# Substitutions in a minibinder against a bacterial DUF1801 domain-containing protein

The target is a bacterial DUF1801 domain-containing protein.

Target sequence: MGGSVLSAKRKTDSDADAFLHALKHERKEEIEAVRAIIRAADQKLVERIKWNAPSYGYDDDRITFRLHPKNVVHLVFHRGAKKRTDSFTFEDETGLLDWLAGDRAVVKFDDMQDVRGKKTKLAKLVARWMKATN

Starting binder: QRRRREARAELRQFFRNFDAEDLIEYVDIMPGAGDDDEDEDEAILEMLMIAARRTTDRRERRALYALIAEVAARLARRQ

Here is the predicted structure of the unmutated complex.
Amino acid sequence: MGGSVLSAKRKTDSDADAFLHALKHERKEEIEAVRAIIRAADQKLVERIKWNAPSYGYDDDRITFRLHPKNVVHLVFHRGAKKRTDSFTFEDETGLLDWLAGDRAVVKFDDMQDVRGKKTKLAKLVARWMKATN
Amino acid sequence: QRRRREARAELRQFFRNFDAEDLIEYVDIMPGAGDDDEDEDEAILEMLMIAARRTTDRRERRALYALIAEVAARLARRQ
């Protein structure tokens, strides 16, 4: 098959529908609900498949799903796959972020009720993160 | 025990199609989902070692070795 030189970064936005259709995951309804919230929150976001998950950004990635194991629906908020030496701070008014590092954080979704309950805050967070990291 | 074996197999399958650049980016962006994610760190270490053996790019190999050391140190602290 495609050989070892192909990488996930060659996938385009149109590939996300195909990826999610083929994905074997226990919580696909939650994944699609979160996806819809992200896309509605910022219509300029480019959606692509990266690291075996839907990923969102302008020029490069900033918000990326983490969907493994097959019952996990997490979003990773980050500043891209680039070494950075600057100081970064972010005021999370939504309270959704669980910080992994100074510039990387996770939002977790337990079930569909949790996705619905976080909808407004998530949309605000997406907009704020994109403004702060671009 | 069986759940851990299944989790590791699932993780190896997840990473199977990652090239070296994907692995380097992933480890930088997607730290494990918490302190109890030893199985992911073990799978990542294994994949990094495989990538380091395969690469012919010296800069890439150096980056892979640095990540191997970091992940291995993290695993050692969990003993």

All structures and binding effects here are computational predictions, not measurements.

1. Q: The starting binder is the first reference. Its loop residue F18 rests against target W51 and N52, while E40 in helix 3 salt-bridges target R66 and hydrogen-bonds to H68. Does F18→L + E40→L reduce affinity?
A: Yes, predicted affinity decreases. L18 keeps only W51, and L40 touches H68 without either polar bond. Losing the charge pair may contribute.

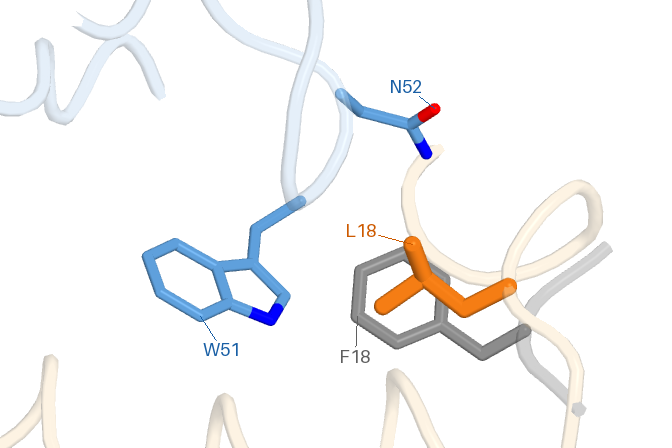
F18→L beside target W51 and N52, with the old side chain gray, the new one orange and target residues blue. In every panel, a dashed line is a polar contact in that particular model; a bond that most other predictions lack is treated as absent in the text.

2. Q: In binder helix 2, D22 salt-bridges target K50, and D28 only grazes target G80, A81, K82 and R104. Is binding impaired by D22→E + D28→I?
A: Not at all; predicted binding is enhanced, and this mutant becomes the reference. E22 trades K50 for packing and hydrogen bonds with target W51. I28 lies against target A81, K82 and K83 and makes a backbone hydrogen bond to R104. Either improved fit could explain the gain.

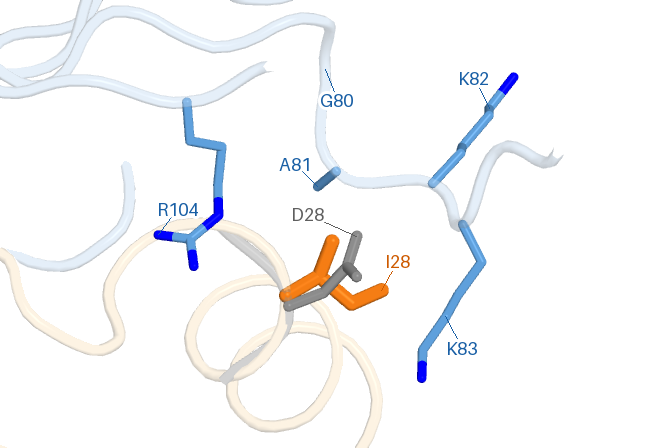
D28→I near target G80, A81, K82, K83 and R104.

3. Q: Binder loop residue P31 has a backbone hydrogen bond to target R104, and E40 engages target R66 and H68. Claim: P31→V + E40→D binds better than the reference. Agree or disagree?
A: Disagree; it is predicted to be about equal, so the reference stays. V31 keeps the backbone bond, and D40 keeps the salt bridge but loses H68, suggesting that charge matters more than length there.

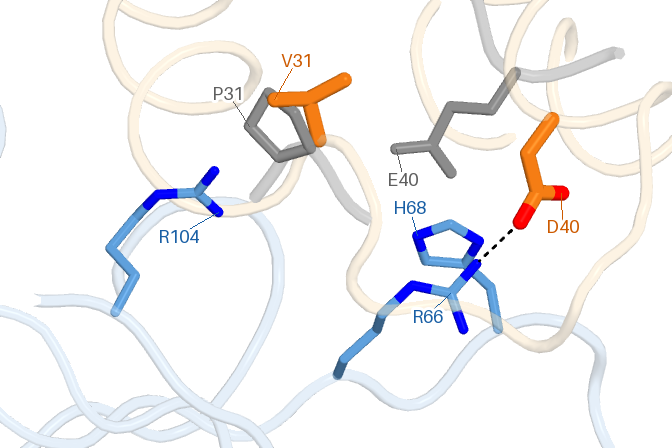
P31→V + E40→D with target R66, H68 and R104.

4. Q: Binder E22 packs and hydrogen-bonds with target W51, and E40 pairs with target R66. Does E22→H + E40→K compromise binding?
A: Yes, modelled binding is severely compromised. H22 still contacts W51, but K40 puts a positive charge near R66, and binder Y26 loses target H68. Repulsion is a likely cause, though it is not isolated.

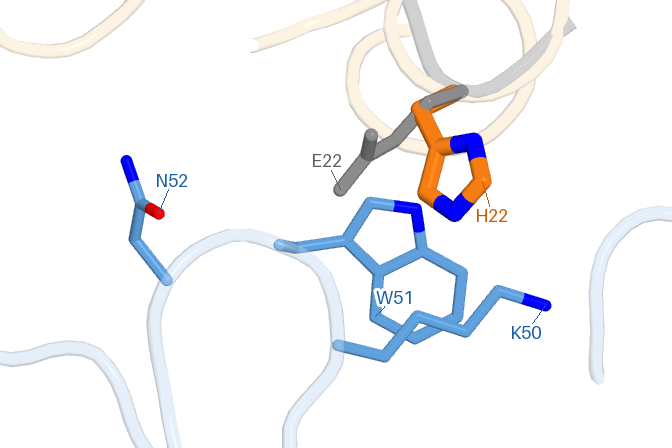
E22→H beside target K50, W51 and N52.

5. Q: In binder helix 2, E25 salt-bridges target K50 and hydrogen-bonds to W51, while I28 lies along target A81 to K83. With E25→Q + I28→L, is binding increased, decreased or unchanged?
A: Essentially unchanged in the prediction, and the reference stands. Q25 loses the salt bridge but keeps its W51 bond, and L28 retains target K82 and the backbone bond to R104. The K50 charge pair appears dispensable.

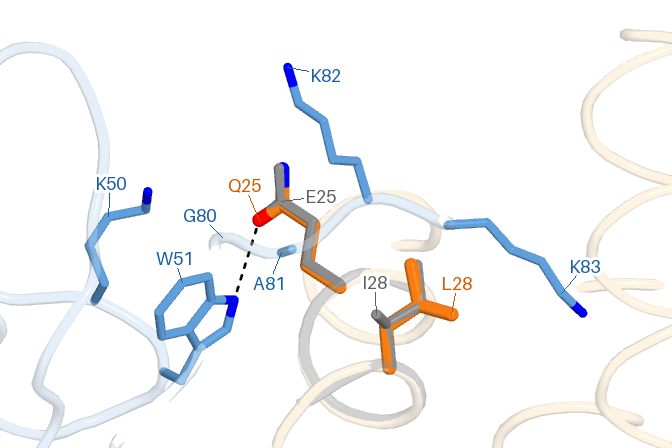
E25→Q + I28→L with target K50, W51 and G80 to K83.

6. Q: Binder I29, in helix 2, nestles against target W51, H78 and A81 and has a backbone bond to R104; E40 pairs with target R66. What happens to binding with I29→P + E40→K?
A: It is predicted to fall sharply, and the binder cannot be placed reliably. Proline lacks a backbone NH and may distort the helix, while lysine probably repels R66.

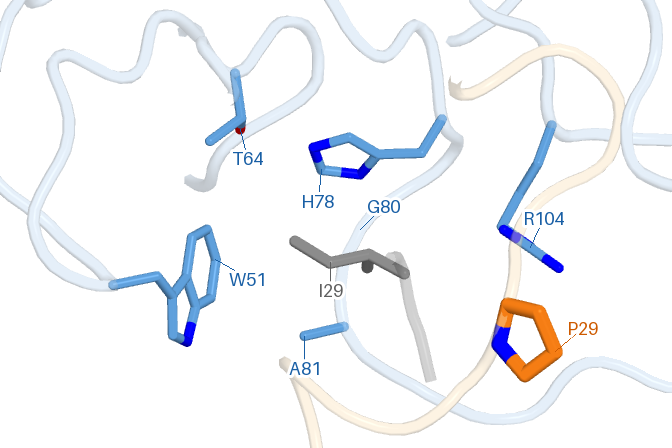
I29→P laid onto the reference pose, near target W51, H78, A81 and R104.

7. Q: In binder helix 2, Y26 contacts target W51 and hydrogen-bonds to H68, while I29 sits among target W51, H78 and A81. Does Y26→V + I29→E reduce affinity?
A: Yes, computed affinity drops greatly, with no dependable bound arrangement. Valine cannot supply tyrosine's reach or hydroxyl, and glutamate would bring charge into a site that seems to prefer hydrocarbon.

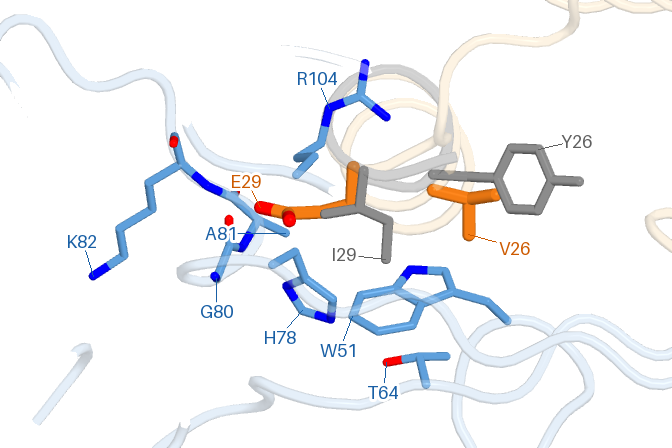
Y26→V + I29→E laid onto the reference pose, near target W51, T64, H78 and A81.

8. Q: Binder P31 bonds through its backbone to target R104, while E38 in helix 3 has no lasting target contact. Is binding impaired by P31→Q + E38→Q?
A: No, predicted binding is enhanced, and this mutant becomes the reference. Q31 keeps the backbone bond, and Q38 remains unengaged. Binder I29 gains target G80, while I28 loses target K82 and K83. These contacts do not readily explain the improvement.

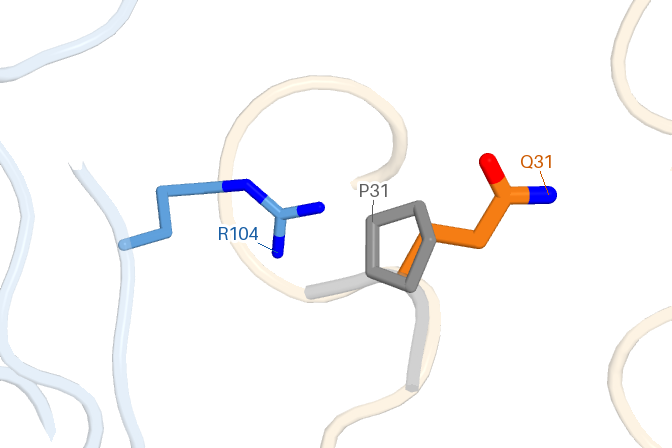
P31→Q beside target R104.

9. Q: Binder E22 now only brushes target W51, and loop residue D35 salt-bridges target K108. Claim: E22→L + D35→N binds better than the reference. Agree or disagree?
A: Disagree; modelled binding is about equal, and neither substitution is kept. L22 rests against target K50 and W51, and N35 hydrogen-bonds to K108. A neutral polar partner may suffice for K108, or the added packing may offset a loss.

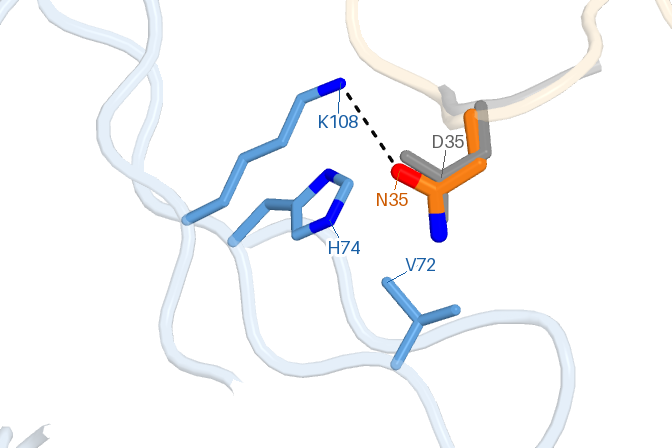
D35→N near target V72, H74 and K108.

10. Q: Binder I28 touches target A81, and I29 contacts target W51, H78, G80 and A81; both make backbone bonds to R104. Does I28→Y + I29→G compromise binding?
A: Yes, predicted binding is far weaker. Y28 spreads over target A81 to K83, but G29 hardly reaches the target, and both backbone bonds disappear. Glycine probably leaves a cavity and loosens the helix.

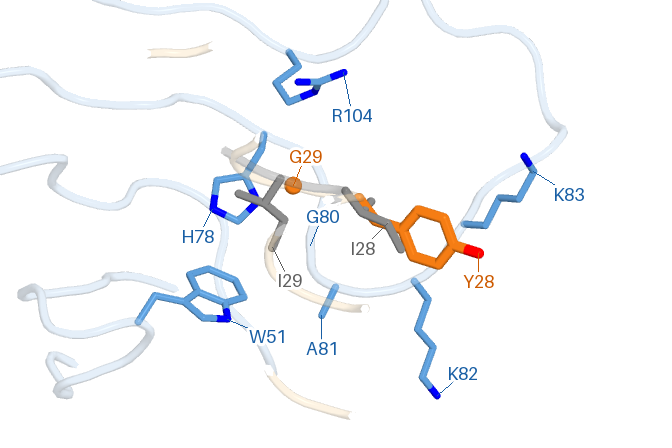
I28→Y + I29→G with target W51, H78, G80 to K83 and R104.

11. Q: Binder E25 engages target K50, W51 and A81, while Y26 engages target W51 and H68. With E25→W + Y26→Q, is binding increased, decreased or unchanged?
A: Greatly decreased in the prediction, with no trustworthy placement of the binder. A bulky tryptophan may crowd W51, while glutamine removes the aromatic ring that lay against it.

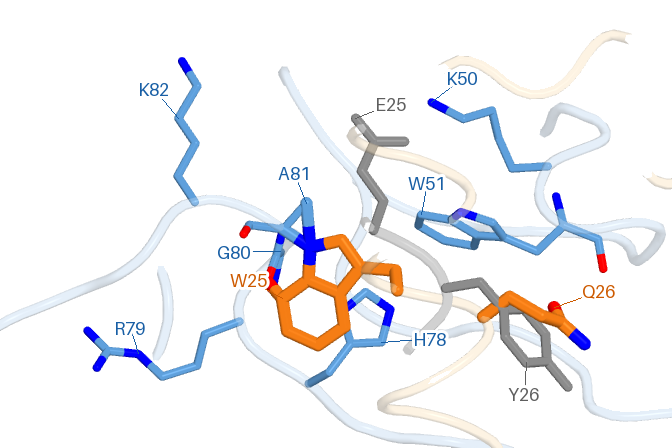
E25→W + Y26→Q laid onto the reference pose, near target K50, W51 and H78 to K82.

12. Q: Binder D35 and E40 form salt bridges with target K108 and R66, respectively. What happens to binding with D35→E + E40→N?
A: It is expected to go down. Both new residues only skim their partners, and binder A33 loses its backbone bond to target H74. N40 lacks the charge, and E35, though still acidic, may be too long to sit well.

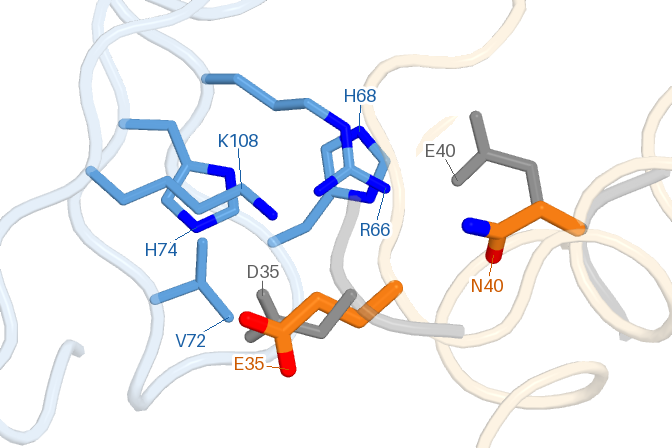
D35→E + E40→N with target R66, H68, H74 and K108.

13. Q: Binder loop residues Q31 and A33 make backbone hydrogen bonds to target R104 and H74, respectively. Does Q31→Y + A33→Q reduce affinity?
A: Yes, predicted affinity decreases. Y31 keeps its bond, but Q33 trades H74 for packing against target R66 and L100. Binder D35 loses its bridge to target K108, and E40 its bond to target H68. The extra bulk may displace the loop.

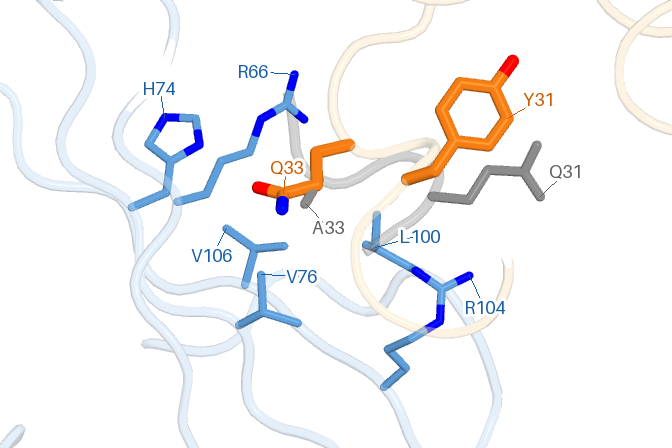
Q31→Y + A33→Q near target R66, H74, L100 and R104.

14. Q: Binder F14, in helix 1, lies against target N52 and H68 with a backbone bond to N52; D35 pairs with target K108. Is binding impaired by F14→L + D35→T?
A: Yes, computed binding is impaired. L14 keeps the packing without the bond, and T35 makes no lasting contact. Binder A33 and D37 lose their bonds to target H74 and R66, so a loosened loop may share the blame.

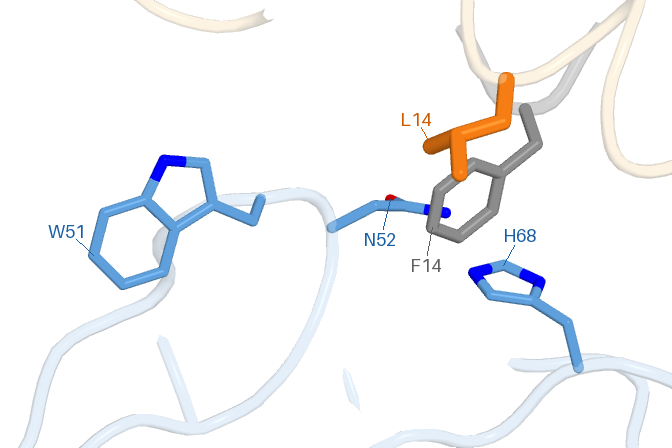
F14→L beside target W51, N52 and H68.

15. Q: Binder M30, ending helix 2, covers target strand residues T64, R66 and V76; Q31 has a backbone bond to target R104. Claim: M30→A + Q31→D binds better than the reference. Agree or disagree?
A: Disagree; it is predicted to bind worse. D31 keeps its bond, but A30 merely grazes R104, and binder Y26, I29 and A33 lose hydrogen bonds. Alanine is probably too short to reach the strands as methionine does.

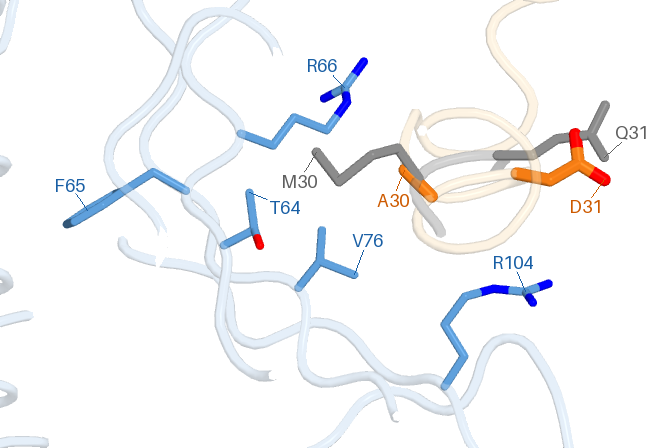
M30→A + Q31→D with target T64, F65, R66, V76 and R104.

16. Q: Binder F14 contacts target N52 and H68, and E40 bonds to target R66 and H68. Does F14→M + E40→Q compromise binding?
A: Yes, predicted binding is compromised. M14 keeps the packing but loses the backbone bond to N52. Q40 offers R66 only a hydrogen bond, and binder D37 also loses its R66 salt bridge. This fits a preference for negative charge there, although M14 may contribute.

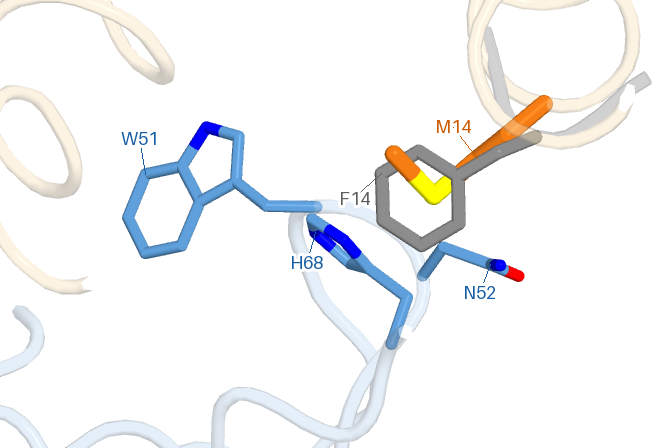
F14→M beside target W51, N52 and H68.

The best design is mutant 8, which carries D22→E + D28→I + P31→Q + E38→Q and is predicted to bind far better than the starting binder.

Final sequence: QRRRREARAELRQFFRNFDAEELIEYVIIMQGAGDDDQDEDEAILEMLMIAARRTTDRRERRALYALIAEVAARLARRQ

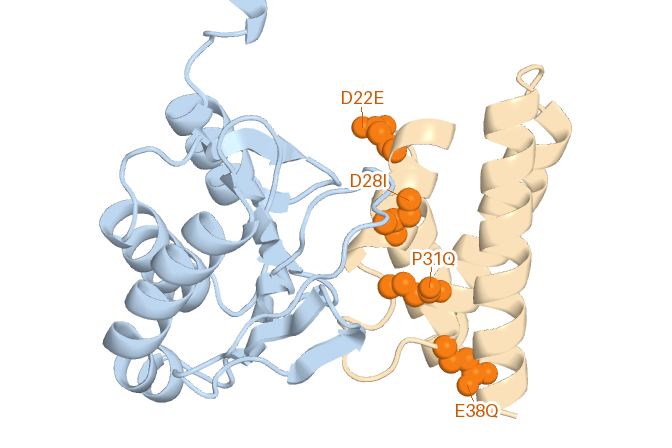
The final complex, with the target pale blue, the binder pale orange and side chains that differ from the start as orange spheres.

Because substitutions come in pairs, preferences at single positions are inferences. The predictions favor a largely hydrophobic face on binder helix 2: aromatic Y26 against target W51, I29 among target W51, H78 and A81, a long M30 over target T64 and V76, and isoleucine or leucine at 28. At binder position 25, glutamate or glutamine can hydrogen-bond to target W51. Binder F14 and F18 appear worth keeping beside target N52 and W51.

Around that core, the predictions favor an acid at binder position 40, alongside D37, facing target R66, and aspartate or asparagine at 35 facing target K108. They also favor a small residue at 33 and intact backbone bonds to target H74 and R104. They disfavor a neutral or positive residue at 40, proline, glycine or glutamate at 29, smaller side chains at 26 or 30, and added bulk at 25 or 33.